Engineer: Which surface of the target does the binder cover?

Analyst: A mostly helical face, with hydrophobic patches bordered by charged side chains, on a helix-turn-helix domain-containing protein from Chloroflexota. Structures and binding effects alike are predictions from modelled interfaces, not measurements.

Engineer: The target sequence is: MSQSMASESWLSIKEAAAYLNIHPATLRRWADNGEIPYMLTPGGHRRFAQSDIQRFAELHRVARREVSLAEAWADRAMTRARQELPERSAAGWLAALDEPMRERHRALGRRLMGLTLQYVSADDGAHLLEEARALGRDYGELSKTAGASLKDALQAALFFRDKLLEATLELSETAPVRPGDSSRLVKRINALLNAVQLAIAEVYEADASGPTPPRNRRRA

The starting 88-residue minibinder is: MDDIVDFLFAFFPPEDESEIDFFQIFVLALLYVSSGNDEVYDAFEEYAEEYEEENGFTEDELELLAEMYEALEKKMEADDDDDDDDEQ

Folding the sequences together gives this model.
């Protein structure tokens, strides 16, 4: 009754990853980082003691399920996005942007995505709200140059907020989220997007006498 | 899952599959910030490494990636400091 290798059940990387409900590449990375012990067969293949895998799974049971479900969800979403790519196009005033202006809009979108992550994670977000206001002004100037009405610009920002909030709710179904974390996430997303929306409105109000018509717009 | 796809096409409309691959890195970052799950963090790093090997990062993508890492680190720090499971 010793704990010899003869008494152990040894799993391949595929079997161990299936037991943990993760991708084999993830398990390989953890093994290479020394997070889970393994041995090599004479052929150079990794083998995992079932007891080590079970112990690892017990220590990270909830978190492991969450990763597995969440990663699988992200993979399915991106698979859907790839399938829809040939048929989807930008809508409304965004579809009319020439390539340089489209890239500016995409750059603003990337800044907003990063700022959202930063603000949700921050203890003190006052300076981040100032950056959100600056972003909103830049977005407002872009939308004005593109000929968008204030209503159209605000509808795009509202759509952004609505879809981001709905996506975070879907994500919480794939992973346990503490109730305080969920409430904080929603409050932070709303505060950020309110700052953006008000800044957009301020740009349009500054031109109360009417915007100068665009004269040098390129068509795509 | 439909909502995240709608979000992608409304505000970050991809021109090719590499931009969808980059967006997946952002989704994994959002999942980590929402959960604090270390294995989501590991997936984020794996997908970022694979994207770099396949495509490389543009300057704008590197800037966003740096912001993602900062947010993930702040989440880790907040979770370490929250010993009593206090909720706001």
């Amino acid at each position: 009754m010793s704990q010899s290798m003869a008494s152990e059940s040894w799993l391949s990387i595929k079997e161990a990853a299936a037991y943990l409900n993760i991708h084999p590449a993830t398990l390989r990375r953890w093994a290479d980082n020394g997070e889970i012990p393994y041995m090599l067969t004479p052929g150079g293949h990794r083998r995992f003691a079932q007891s080590d895998i079970q112990r690892f799974a017990e220590l990270h049971r909830v978190a492991r399920r969450e990763v597995s479900l969440a990663e699988a969800w992200a993979d399915r979403a991106m698979t859907r996005a790839r399938q829809e790519l040939p048929e989807r196009s930008a809508a409304g005033w965004l579809a009319a942007l020439d390539e340089p202006m489209r890239e500016r809009h995409r750059a603003l979108g990337r800044r907003l995505m990063g700022l959202t992550l930063q603000y949700v994670s921050a203890d003190d977000g006052a300076h981040l709200l100032e950056e959100a206001r600056a972003l909103g002004r830049d977005y407002g100037e872009l939308s004005k140059t593109a000929g968008a009405s204030l209503k159209d610009a605000l509808q795009a920002a509202l759509f952004f907020r609505d879809k981001l909030l709905e996506a975070t709710l879907e994500l919480s179904e794939t992973a346990p989220v503490r109730p305080g974390d969920s409430s904080r996430l929603v409050k932070r997303i709303n505060a950020l997007l309110n700052a953006v929306q008000l800044a957009i409105a301020e740009v349009y109000e500054a031109d109360a006498s009417g915007p100068t018509p665009p004269r040098n717009r390129r068509r795509a | 899952m439909d909502d995240i796809v709608d979000f992608l096409f409304a505000f970050f409309p991809p021109e090719d599959e590499s931009e969808i691959d980059f967006f997946q890195i952002f989704v994994l970052a959002l999942l980590y910030v929402s959960s604090g799950n270390d294995e989501v963090y590991d997936a984020f790093e794996e997908y970022a490494e694979e994207y770099e090997e396949e495509n490389g990062f543009t300057e704008d993508e590197l800037e966003l990636l740096a912001e993602m890492y900062e947010a993930l680190e702040k989440k880790m720090e907040a979770d370490d400091d929250d010993d009593d499971d206090d909720e706001q």

Each round swaps binder residues in the baseline, the best design so far. Which is predicted to bind more tightly, p.Phe9Met/p.Leu28Gln/p.Ala29Met or the baseline?

Analyst: Phe9 lies against target Ala81, Glu84, Leu85 and Arg88; the others graze target Ala74 and Leu117. The baseline is predicted to win by far. The variant finds no reliable placement, perhaps missing the broad ring.

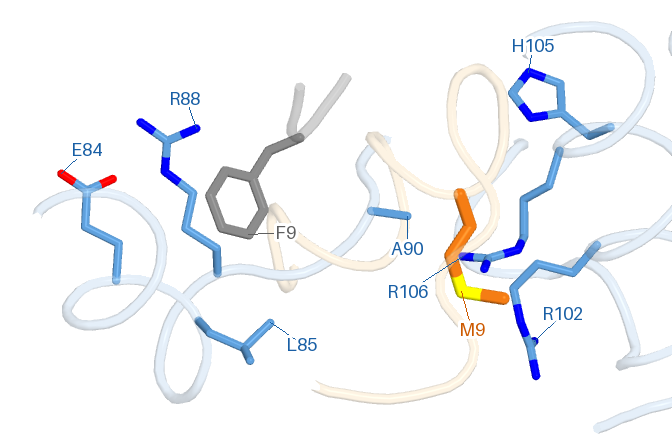
Binder p.Phe9Met, overlaid on the baseline pose near target Glu84, Leu85 and Arg88, with old side chains gray, new ones orange and target residues blue. These views use one predicted model apiece and draw its polar contacts as dashes; the text follows the consensus of the predictions, so the two can differ.

Engineer: Is p.Phe9Leu/p.Leu31Asp/p.Asp79Gly a gain or a loss?

Analyst: Besides Phe9, this changes Leu31, on target Ala70 and Leu171, and Asp79, which brushes target Arg178. Seemingly a large loss, with no dependable pose predicted. Burying aspartate at 31 could be costly.

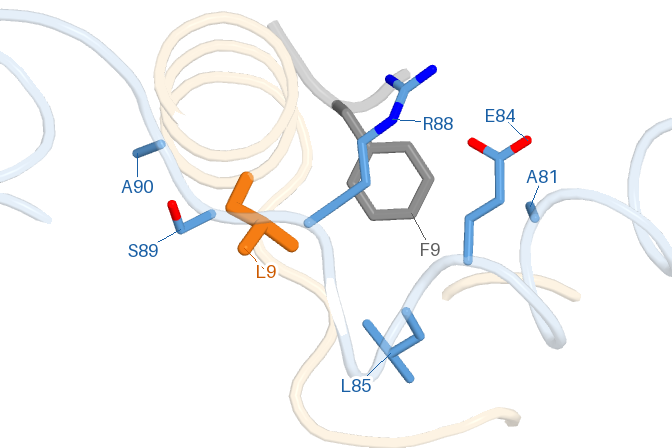
Overlay of p.Phe9Leu near target Ala81, Leu85 and Arg88.

Engineer: Does p.Phe7Ile help or hurt?

Analyst: Phe7, in helix 1, meets target Phe160, Lys163 and Leu164. The swap is predicted to help and is kept. Isoleucine holds the same partners, while binder Val27 gains target Trp73 and some other contacts go. Its compact, beta-branched shape may let the helices seat better.

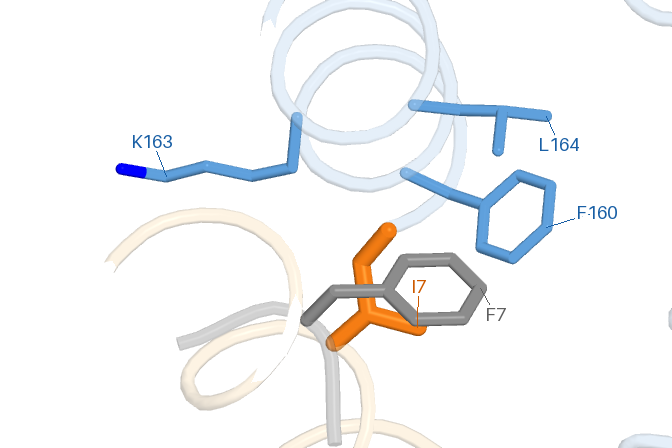
p.Phe7Ile beside target Phe160, Lys163 and Leu164.

Engineer: How does p.Ile7Leu/p.Phe9Tyr/p.Asp21Glu compare with the baseline?

Analyst: Ile7 and Phe9 occupy the patches just described, and Asp21 pairs with target Arg82. Predicted binding is far weaker. The binder shifts: Leu7 moves to target Asp152 and Gln155, Tyr9 retains only target Leu85, and the salt bridge goes. Exact shape may matter even among similar residues.

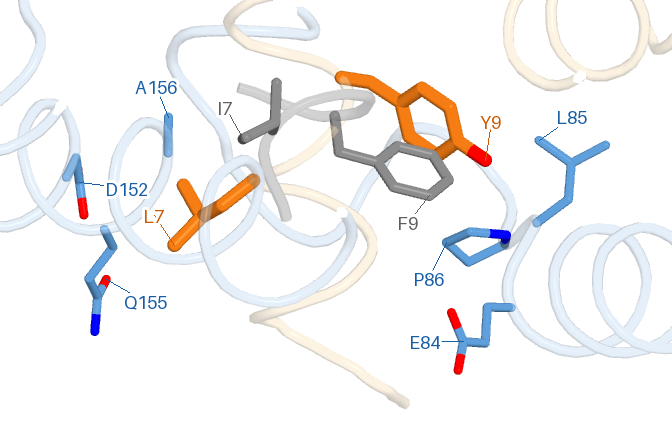
p.Ile7Leu/p.Phe9Tyr near target Leu85, Asp152 and Gln155, with the old binder overlaid on the new pose.

Engineer: Gain or loss for p.Leu28Tyr/p.Glu39Asp/p.Glu67Met/p.Lys74Asn?

Analyst: On the target, Leu28 skims Glu71 and Ala74, Glu39 touches Val67, Glu67 meets Gly114 and Gln118, and Lys74 meets Ser121. A predicted gain, so all four stay. Tyr28 rests more fully on its partners, Asp39 moves to target Ser68, Met67 adds target Leu115, and Asn74 hydrogen-bonds to Ser121. Fuller packing may explain it, though no swap is isolated.

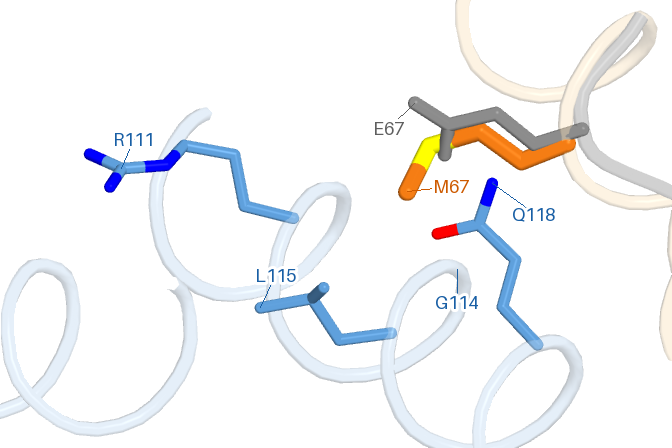
p.Glu67Met near target Gly114, Leu115 and Gln118, with the old binder overlaid on the new pose.

Engineer: Does p.Glu15Met/p.Tyr28Asn/p.Asp86Ser help or hurt?

Analyst: Loop residue Glu15 touches target Arg106 near Glu99, Tyr28 covers target Glu71 and Ala74, and Asp86 has no lasting partner. It is predicted to hurt. Met15 turns to target Ala90 and Ala91, while Asn28 hardly reaches Ala74, so lost ring packing may contribute.

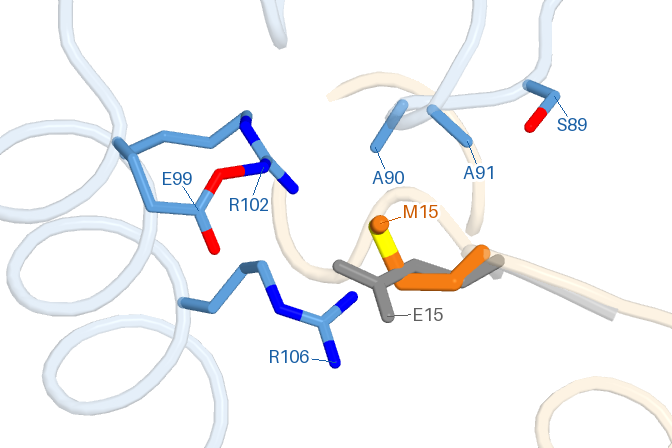
p.Glu15Met near target Ala90, Ala91 and Arg106.

Engineer: Which is expected to bind better, p.Val5Met/p.Phe26Glu/p.Tyr28Phe/p.Ala29Gln or the baseline?

Analyst: Val5 sits on target Ala77 and Ala81, and Phe26 on target Met113 and Leu117, which Ala29 grazes; Tyr28 is as before. The prediction strongly favors the baseline. No convincing complex forms, plausibly because Glu26 brings charge to a greasy patch.

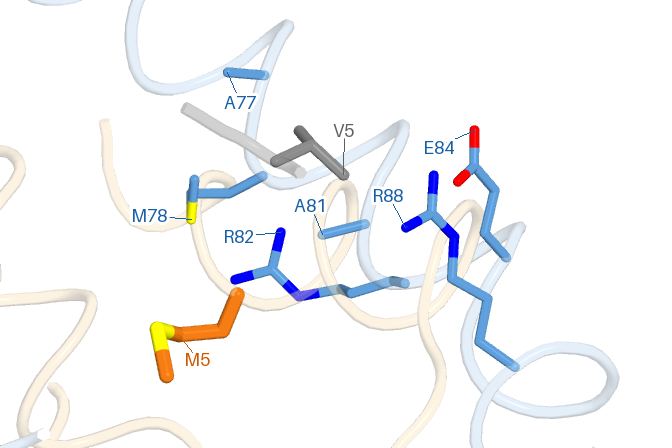
Overlay of p.Val5Met near target Ala77 and Ala81.

Engineer: Is p.Glu45Leu a gain or a loss?

Analyst: Glu45, in helix 3, has no consistent target partner. Seemingly a wash in the prediction, so the baseline stands. Leucine finds no partner either, which probably explains it.

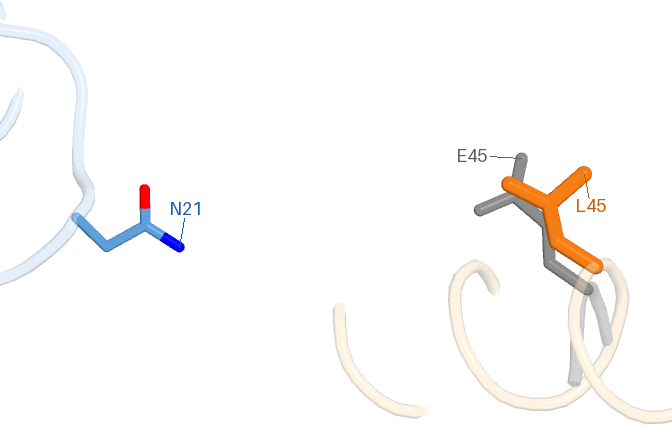
p.Glu45Leu with target Asn21.

Engineer: Does p.Glu45Leu/p.Leu64Phe/p.Glu70Asp help or hurt?

Analyst: Alongside Glu45, this changes two helix 4 residues: Leu64, on target Arg110, and Glu70, hydrogen-bonded to target Gln118. It is predicted to help, and all three carry forward. Phe64 spreads across target Arg110, Met113 and Gly114, and Asp70 keeps the bond. With Leu45 neutral alone, the wider ring is a plausible cause, though inseparable from Asp70.

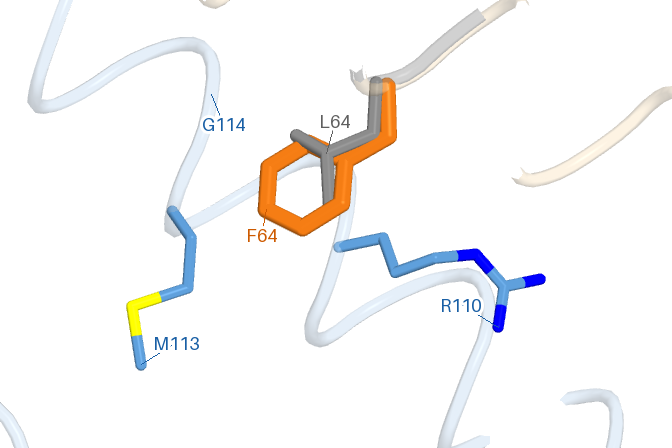
p.Leu64Phe beside target Arg110, Met113 and Gly114.

Engineer: How does p.Phe12Leu/p.Glu17Asp/p.Ser34Glu/p.Ser35Pro compare?

Analyst: Phe12 contacts target Met113, Glu17 contacts target Arg82, and both serines lie lightly near target Val177. The variant is predicted to bind far less well and has no trustworthy pose. Proline could disrupt helix 2, or the ring at 12 may be missed.

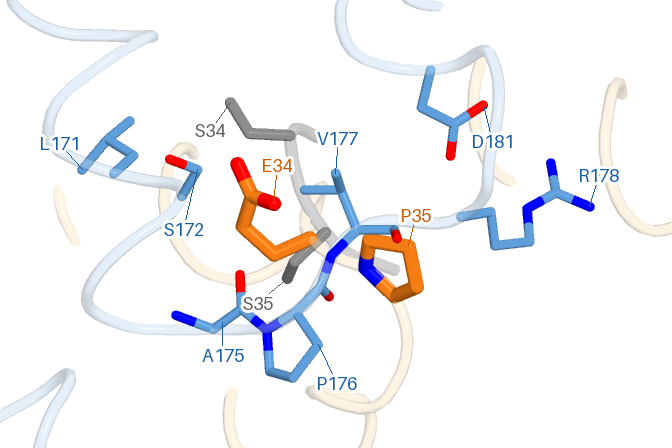
Overlay of p.Ser34Glu/p.Ser35Pro near target Leu171, Pro176 and Val177.

Engineer: Gain or loss for p.Phe12Met alone?

Analyst: Phe12 reaches target Met113 from the loop after helix 1. A large predicted loss, leaving the placement uncertain. One contact hardly explains so much; the rigid ring may also brace the binder's loop.

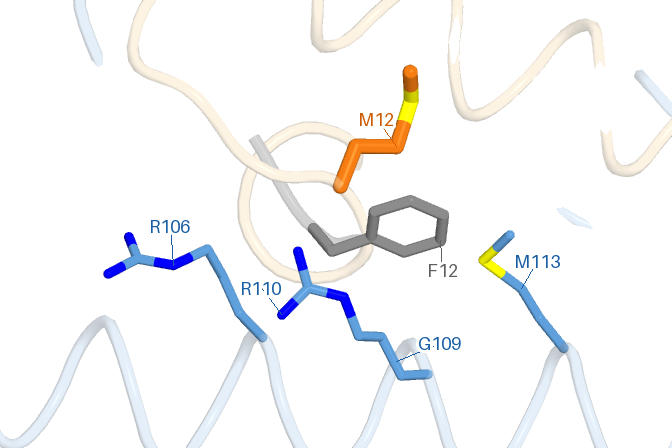
p.Phe12Met near target Arg106, Arg110 and Met113.

Engineer: Does p.Ala10Val/p.Ile20Arg/p.Tyr28Phe/p.Met67Asp help or hurt?

Analyst: Ala10 touches target Phe159, and Ile20 nestles among target Met78, Ala81, Arg82 and Leu85; Tyr28 and Met67 hold their earlier patches. It is predicted to hurt badly, with no settled pose. Charges at two packing positions are likely culprits, especially arginine beside Arg82.

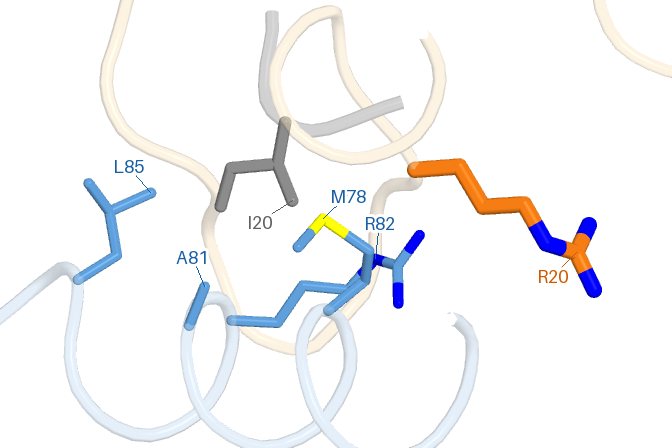
Overlay of p.Ile20Arg among target Met78, Ala81, Arg82 and Leu85.

Engineer: Which has the tighter predicted binding, p.Phe26Gln/p.Val27Tyr/p.Lys75Pro or the baseline?

Analyst: Phe26 covers target Met113 and Leu117, Val27 meets target Trp73 and Ala74, and Lys75 pairs with target Asp181. The baseline, by a wide predicted margin. Gln26 loses Leu117, Tyr27 loses Trp73, and Pro75 forfeits the salt bridge and may distort helix 4.

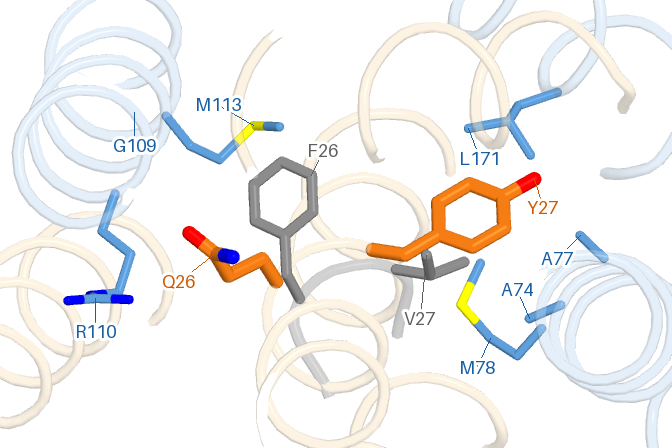
p.Phe26Gln/p.Val27Tyr near target Ala74 and Met113.

Engineer: Is p.Pro13Asp/p.Gln24Ser/p.Leu30Val/p.Ser34Asp a gain or a loss?

Analyst: On the target, Pro13 touches Leu94 and Arg106, Gln24 hydrogen-bonds to Asp75, Leu30 joins Leu117, Leu164 and Leu171, and Ser34 brushes Leu185. A heavy predicted loss, without a credible pose. Shorter side chains may leave gaps, and the aspartates may sit poorly near leucines.

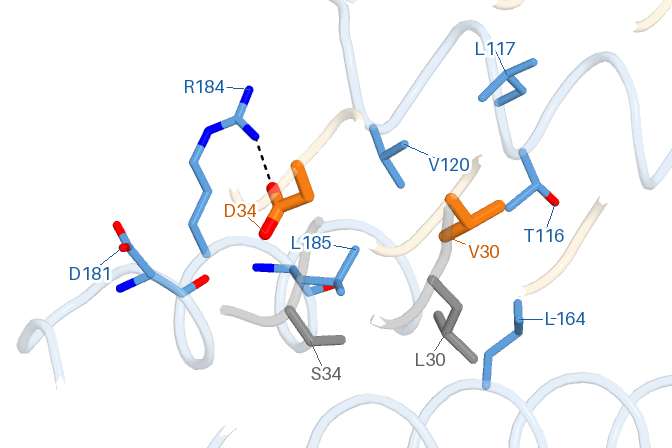
p.Leu30Val/p.Ser34Asp near target Leu117, Leu164 and Leu185.

Engineer: Does p.Ile7Trp/p.Asn37Met/p.Glu49Gln/p.Asp79Trp help or hurt?

Analyst: Ile7 fills the target's Phe160 patch, Asn37 grazes target Ala175, Glu49 is unengaged, and Asp79 now pairs with target Arg178. It is predicted to hurt greatly. Trp7 adds target Met113, Met37 reaches target Pro176, and Trp79 trades its salt bridge for target His23. That trade, or crowding at 7, may outweigh the added contacts.

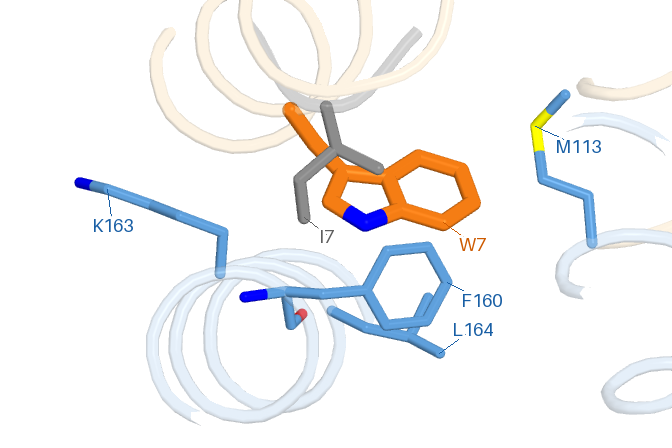
p.Ile7Trp beside target Met113, Phe160 and Leu164.

Engineer: How does p.Phe11Ile/p.Gln24Val/p.Met67Tyr compare?

Analyst: Phe11 meets target Phe159 and Phe160, Gln24 bonds to target Asp75, and Met67 spans target Gly114, Leu115 and Gln118. The variant is predicted to be much weaker. The binder moves, Ile11 leaves Phe159, Val24 cannot make the bond, and Tyr67 keeps only Gln118. Any of these could contribute.

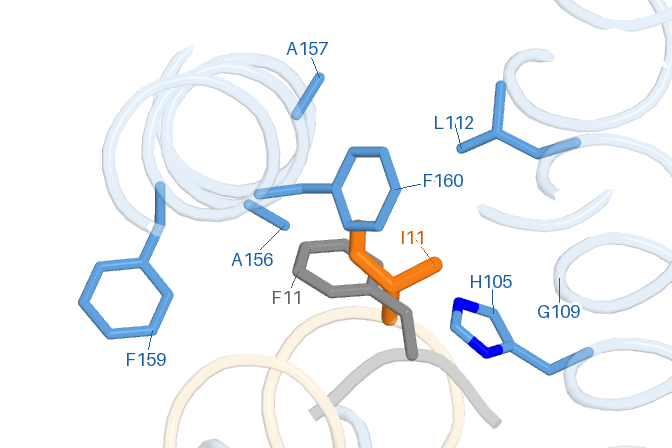
p.Phe11Ile near target Ala156, Phe159 and Phe160.

Engineer: Gain or loss for p.Asp6Glu/p.Asp42Ser/p.Met67Asn?

Analyst: Asp6 bridges target Arg88 and Lys163, Asp42 pairs with target Arg29, and Met67 is as before. Another large predicted loss. Glu6 drops the Lys163 salt bridge and nears target Glu84, Ser42 has no partner, and Asn67 loses target Leu115. Charge placement probably matters alongside packing.

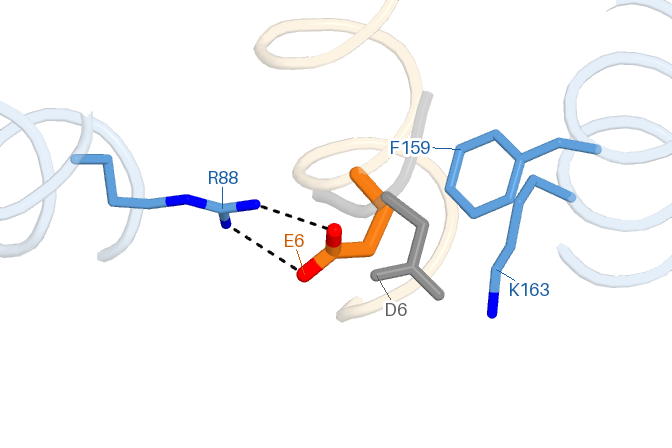
p.Asp6Glu beside target Arg88, Phe159 and Lys163.

Engineer: Which design comes out best?

Analyst: The one carrying p.Phe7Ile/p.Leu28Tyr/p.Glu39Asp/p.Glu45Leu/p.Leu64Phe/p.Glu67Met/p.Glu70Asp/p.Lys74Asn, confidently placed and predicted to bind far better than the start: MDDIVDILFAFFPPEDESEIDFFQIFVYALLYVSSGNDDVYDAFLEYAEEYEEENGFTEDELEFLAMMYDALENKMEADDDDDDDDEQ

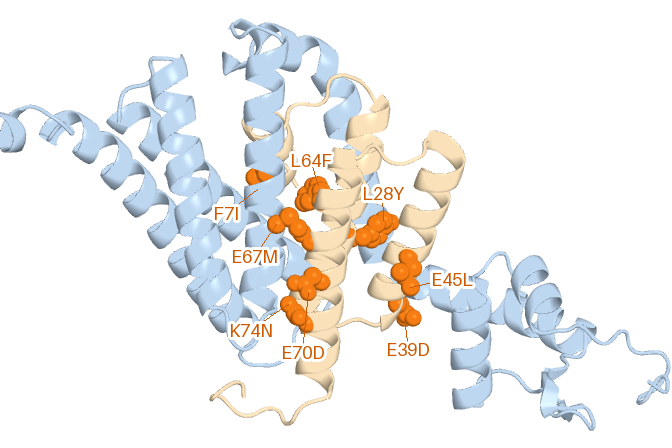
The final complex, with the target pale blue, the binder pale orange and changed side chains as orange spheres.

Engineer: What does this target want from a binder?

Analyst: The predictions favor a closely fitted hydrophobic face: isoleucine over phenylalanine at binder position 7, rings at 9, 11, 12 and 26, and aliphatic side chains at 20, 27, 30 and 31. Tyr28, Phe64 and Met67 extend that packing. Around it, they favor Asp6, Asp21, Asp42 and Asp79 facing target arginines, with Gln24 and Asp70 supplying hydrogen bonds.

They discourage replacing Phe12, putting charged or polar groups into the packed face, adding prolines to helices and breaking salt bridges. Only positions 7, 12 and 45 are tested singly, so the other preferences are inferred from contacts and combined swaps.